Engineer: The target is the MAM domain of human meprin A subunit beta.

Target sequence: SFMDSCSFELENVCGMIQSSGDNADWQRVSQVPRGPESDHSNMGQCQGSGFFMHFDSSSVNVGATAVLESRTLYPKRGFQCLQFYLYNSGSESDQLNIYIREYSADNVDGNLTLVEEIKEIPTGSWQLYHVTLKVTKKFRVVFEGRKGSGASLGGLSIDDINLSETRCPH

Starting minibinder: GFDIDELIEEAREVLESSEDKEPFLELVDEMGKRIYRNGTDEERERFVNLLYKKLGYGYFKSESERKRFERIADSLMDMVYER

Folding the sequences together gives this model.
Amino acid sequence: SFMDSCSFELENVCGMIQSSGDNADWQRVSQVPRGPESDHSNMGQCQGSGFFMHFDSSSVNVGATAVLESRTLYPKRGFQCLQFYLYNSGSESDQLNIYIREYSADNVDGNLTLVEEIKEIPTGSWQLYHVTLKVTKKFRVVFEGRKGSGASLGGLSIDDINLSETRCPH
Amino acid sequence: GFDIDELIEEAREVLESSEDKEPFLELVDEMGKRIYRNGTDEERERFVNLLYKKLGYGYFKSESERKRFERIADSLMDMVYER
């Protein structure tokens, strides 16, 4: 069943949070240099009419990160599929890491676990990703963009995040 | 019962009427307490979902404001899911 989704069309960014201690931020934008002509949710519509989140890797040092964290989510089944679209307008050396922050009575700040490293992301088109999660306690999803060693004139863009308690498609 | 959509619209109007977020947070806290005590689980969950979808964190400048908003929402959702 459906848990949450975000198309970034409202300025509140669906309650997602940027981490205050990172080297960079995700920016809610509708256009970027060398970026998509539209966000994924509005593909084929007026240029600049949709919004997505963008990590600009052209202006930061190697190893710099930008972290976007979801609201608290409450699983019922203990398995989930995280789906999102990713557009690389910069270097294929940049990567996107997916973490889960899971909460328990013994750790009120949550325990952070790396779930997926997405590397060698093709440039120039929206790519669909599915990430299987098996979380049984309340949690947050964390998106970390990371600047790689290659030169970049753009960055990584994320749109149409969907989370459901279903199996990911093949 | 509660008209959740009307409550959310009322909170949105307060949020948009001032750069000071204190009136908004006070209103949402009072709404949250009433829904906690007297709402159904469906009303509690709908309130939280609409809070995040329409009125979420993008408007807060400080960690303390964000945590206050989160505590209101989490208390309702814990009531629904972690009894």

Analyst: Every structure and outcome here is computed, with nothing measured in an assay.

Engineer: The first design combines F2V, K54R, D74N and Y81W. Binder Phe2 has no lasting contact, Lys54 grazes target Leu10 and Asn12, Asp74 grazes target Thr72 and Tyr74, and Tyr81 rests against target Tyr74 and Lys76. Is this a downgrade from the start?

Analyst: No, a predicted upgrade, and it becomes the running best. Trp81 lies against target Tyr74, Lys137 and Lys138 and hydrogen-bonds to the Pro75 backbone, while binder Glu45 gains a salt bridge to target Lys76. The other substituted positions change little. The larger ring may cover this patch better, though its effect isn't isolated.

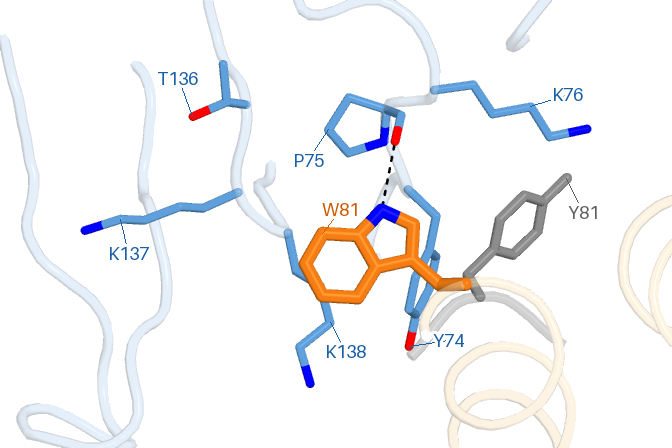
Y81W, with the old side chain gray, the new one orange, and target Tyr74, Pro75, Lys76, Thr136, Lys137 and Lys138 blue. Each close-up shows one of several predicted models, with close polar atoms joined by dashes; a bond that most other predictions lack is treated as absent in the text.

Engineer: Binder Asn49 hydrogen-bonds to target Arg71, and Glu82 has no regular partner. Would N49D with E82N bind weaker or stronger than the running best?

Analyst: Slightly stronger, by prediction, so both carry forward. Asp49 forms a salt bridge with target Arg71, and binder Lys53 gains one with target Asp4. Charge pairing plausibly helps, perhaps offset by repulsion between Asp49 and that same Asp4.

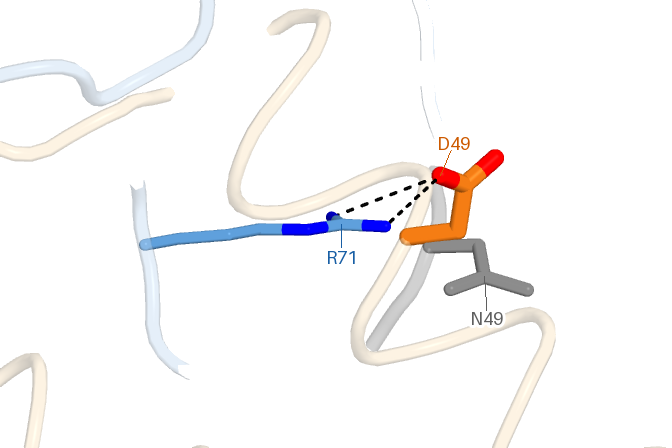
N49D beside target Arg71.

Engineer: Binder Val28 and Phe47, in helices 2 and 3, make no persistent target contact. How do V28I and F47Y change affinity?

Analyst: They are expected to raise it, and both stay. Neither new residue engages the target, so the contacts don't explain the gain.

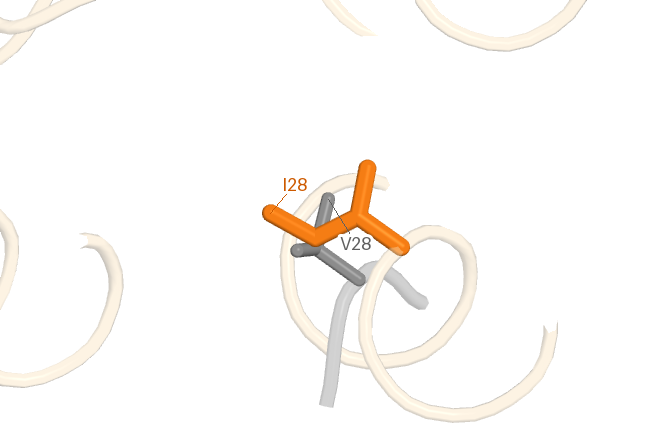
V28I, with no target residue close enough to draw.

Engineer: Binder Asn74, in helix 4, now hydrogen-bonds to target Thr72 and has a backbone hydrogen bond with target Tyr74. Should N74I count as a downgrade?

Analyst: Yes, a predicted downgrade, so Asn74 stays. Isoleucine only brushes target Thr72, Tyr74, Lys138 and Arg140. The hydrogen bonds disappear, suggesting this site suits a polar side chain.

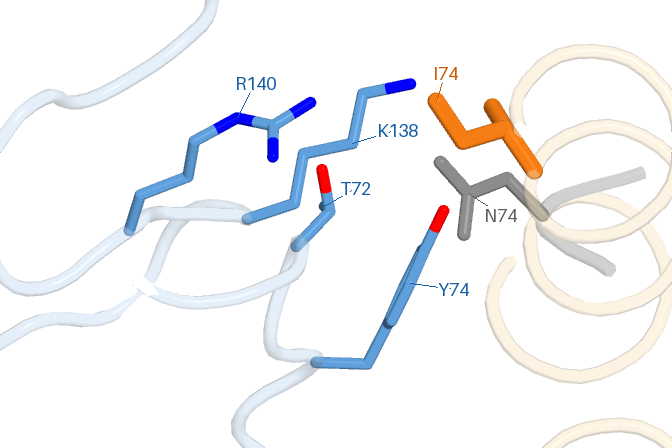
N74I among target Thr72, Tyr74, Lys138 and Arg140.

Engineer: Binder Asp49 pairs with target Arg71, and Trp81 sits against target Tyr74 and Pro75. Would D49N with W81Y bind weaker or stronger?

Analyst: Weaker, as modelled, and neither is kept. Tyr81 retains that packing and hydrogen-bonds to the backbones of target Pro75 and Thr136. Asn49 keeps only a hydrogen bond to target Arg71, and binder Lys53 loses its bridge to target Asp4. Either lost charge pairing or the smaller ring could be responsible.

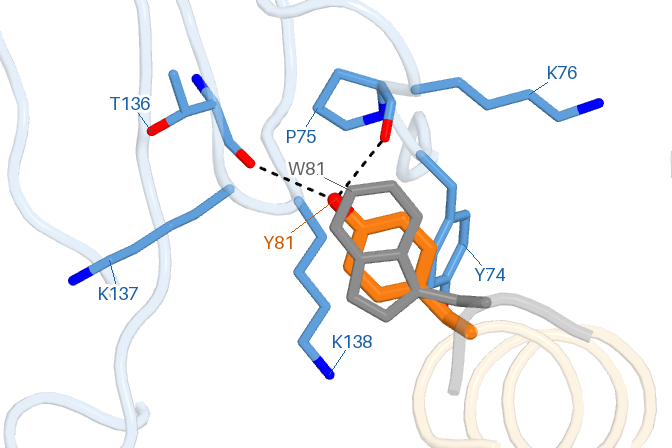
W81Y near target Tyr74, Pro75 and Thr136.

Engineer: How does affinity change when D49N comes with L25F, L55F and M79E? Binder Asp49 bridges to target Arg71, Leu55 skims target Asn12, and Leu25 and Met79 lack stable contacts.

Analyst: It is predicted to stay about level, so the running best stands. Asn49 again trades its salt bridge for a hydrogen bond, while binder Arg54 and Tyr57 gain hydrogen bonds to target Asn12 and Arg140, respectively. Unless these compensate, the charge at binder position 49 seems a modest factor.

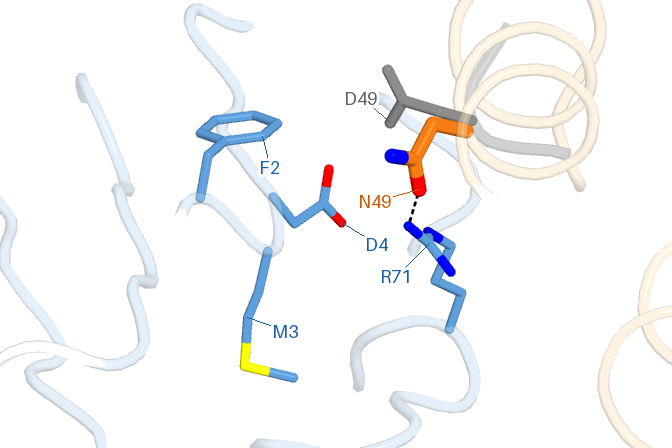
D49N near target Phe2, Met3, Asp4 and Arg71.

Engineer: Take G58A, D78E, W81Y and N82E. Binder loop residue Gly58 grazes target Glu11 and Asn12. In helix 4, Asp78 bonds with target Tyr74 and Lys138, Trp81 covers target Tyr74 and Pro75, and Asn82 is free. Is this a downgrade?

Analyst: Yes, a large predicted downgrade, and it is dropped. Glu78 preserves the aspartate's contacts, Tyr81 meets target Tyr74 and Lys76, and Glu82 bridges to target Lys138. However, the binder shifts, Ala58 loses touch, and binder Tyr52 and Lys53 lose backbone hydrogen bonds to target Asn12. The loop may need glycine's flexibility, but no single substitution can be blamed.

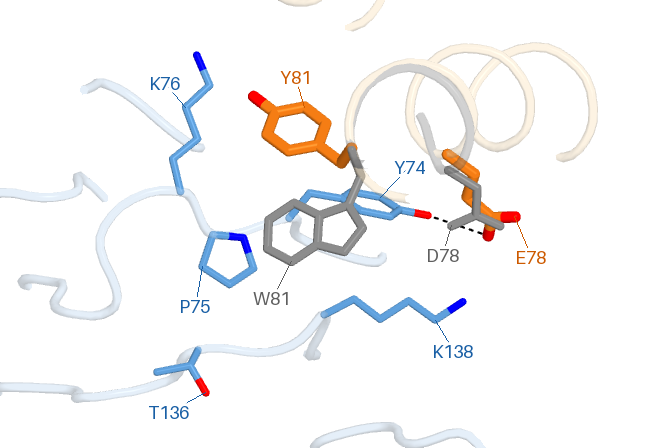
W81Y and D78E near target Tyr74, Lys76 and Lys138.

Engineer: Would R54Y with D78E bind weaker or stronger? Binder Arg54 lightly touches target Leu10 and Asn12, while Asp78 holds target Tyr74 and Lys138.

Analyst: Probably neither; the predictions are roughly equal, and the running best stands. Tyr54 settles against target Leu10, and Glu78 keeps the hydrogen bond and salt bridge. A longer acid apparently fits here.

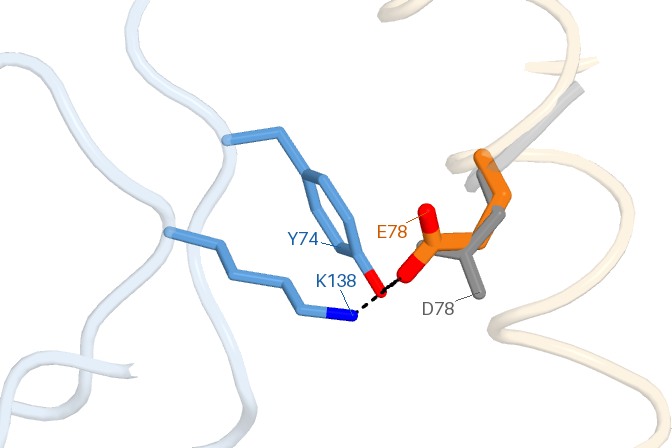
D78E beside target Tyr74 and Lys138.

Engineer: Binder Ile28 has no target partner, and Asn74 hydrogen-bonds with target Thr72 and Tyr74. What do I28V and N74D do to affinity?

Analyst: They lower predicted affinity sharply, and both are discarded. Asp74 keeps those hydrogen bonds, although binder Lys53 loses its bridge to target Asp4 and Trp81 leaves target Pro75. The contacts hardly explain so large a drop. The added charge or altered packing within the binder might contribute.

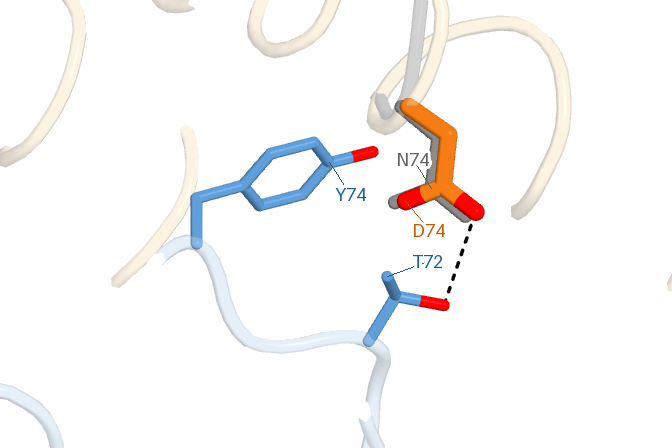
N74D beside target Thr72 and Tyr74.

Engineer: Is R54Y with W81Y a downgrade? Binder Arg54 skims target Leu10 and Asn12, and Trp81 leans on target Tyr74 and Pro75.

Analyst: Yes, a computed downgrade, so neither stays. Tyr54 again meets target Leu10. Tyr81 keeps target Tyr74 and hydrogen-bonds to the Thr136 backbone, but loses Pro75. Since R54Y is tolerated alongside D78E, suspicion falls on losing tryptophan's broad ring.

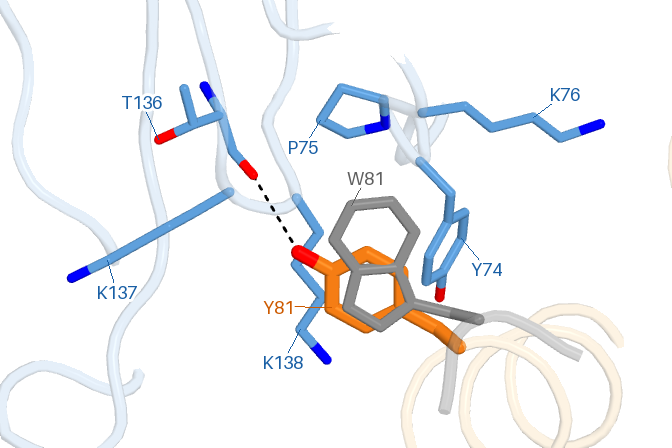
W81Y among target Tyr74, Pro75, Thr136 and Lys138.

Engineer: Binder Leu55, in helix 3, only just reaches target Asn12. Would L55N bind weaker or stronger?

Analyst: Roughly equally, by prediction, and Leu55 remains. Asn55 touches the same residue just as lightly, which suggests this side chain contributes little to the interface.

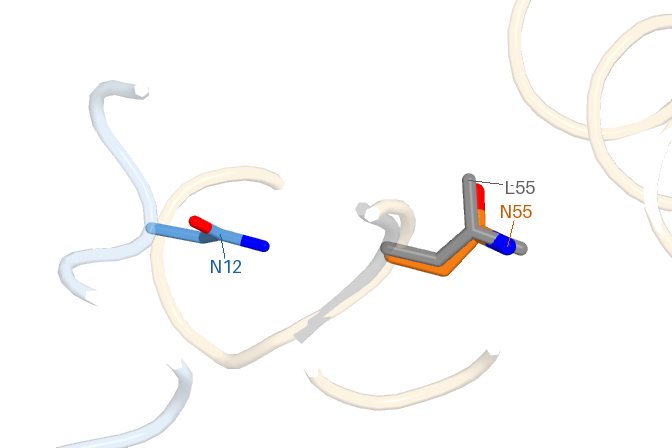
L55N beside target Asn12.

Engineer: Binder Tyr52, also in helix 3, lies against target Arg71 and has a backbone hydrogen bond to target Asn12. How does Y52W change affinity?

Analyst: It probably lowers it, though the prediction is uncertain, and Tyr52 stays. Trp52 retains those contacts and adds target Gly15, but binder Asp78 and Trp81 lose packing against target Tyr74 and Pro75, respectively. Extra bulk here may unsettle helix 4.

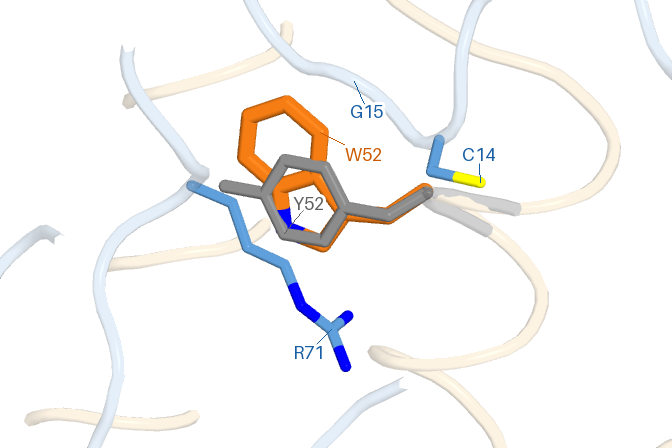
Y52W near target Cys14, Gly15 and Arg71.

Engineer: Binder Asp78 rests against and hydrogen-bonds to target Tyr74, and forms a salt bridge with target Lys138. Should D78L be considered a downgrade?

Analyst: Yes, a large one in the predictions, so Asp78 stays. Leucine preserves the packing but can form neither polar interaction. Together with the tolerance of glutamate alongside R54Y, this suggests the carboxylate is what matters.

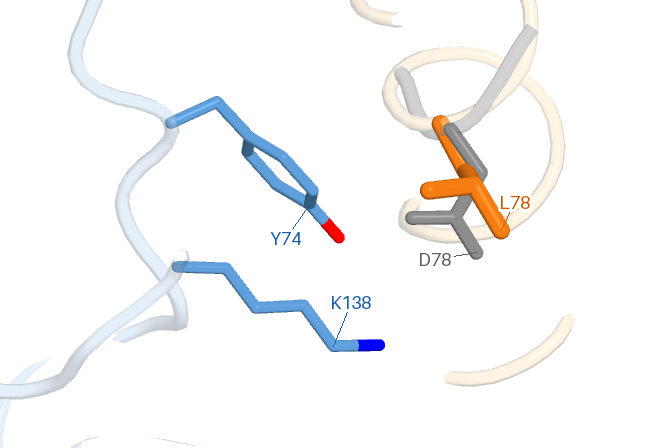
D78L beside target Tyr74 and Lys138.

Engineer: Binder Arg66, in helix 4, has no sustained target contact in the running best. Would R66Y bind weaker or stronger?

Analyst: Stronger, as modelled, and it carries forward. Tyr66 lies against target Ile17 and hydrogen-bonds to the backbone of target Gly15, although binder Tyr57 loses its packing on that glycine. Tyrosine likely suits this loop by offering a ring to the hydrophobic side chain and a hydroxyl to the backbone.

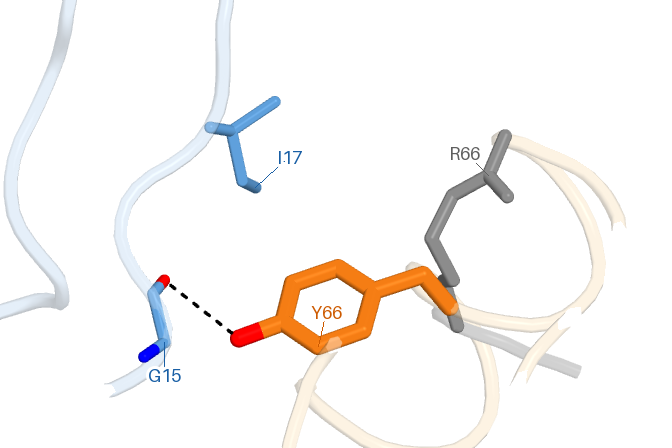
R66Y beside target Gly15 and Ile17.

Engineer: Which design is best overall?

Analyst: That one, which is predicted to bind far better than the start, with a confidently modelled interface. It carries F2V, V28I, F47Y, N49D, K54R, R66Y, D74N, Y81W and E82N.

Final sequence: GVDIDELIEEAREVLESSEDKEPFLELIDEMGKRIYRNGTDEERERYVDLLYKRLGYGYFKSESEYKRFERIANSLMDMVWNR

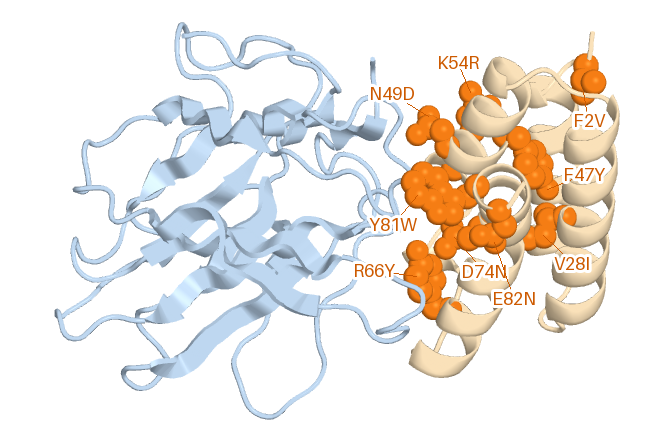
The final complex, with the target pale blue, the binder pale orange and side chains that differ from the start as orange spheres.

Engineer: What does this target want from a binder?

Analyst: On binder helix 4, the predictions favor tyrosine at 66 for target Gly15 and Ile17, asparagine at 74 for target Thr72, and an acid at 78 for target Tyr74 and Lys138. They also appear to favor tryptophan at 81, though it never changes alone. Binder Glu70 and Met77, both unvaried, meet target Arg140 and Tyr74, respectively.

On helix 3, binder Glu45 pairs with target Lys76, while Tyr52 and Lys53 hold target Asn12 through backbone hydrogen bonds. Aspartate at 49, facing target Arg71, may add a little. Away from the interface, binder Ile28 and Tyr47 are favored as a pair.

The predictions argue against aliphatic replacements at binder positions 74 and 78, against combining Val28 with Asp74, and probably against tryptophan at 52. They also suggest caution with changes that loosen the backbone bonds to target Asn12, even when a salt bridge is gained elsewhere.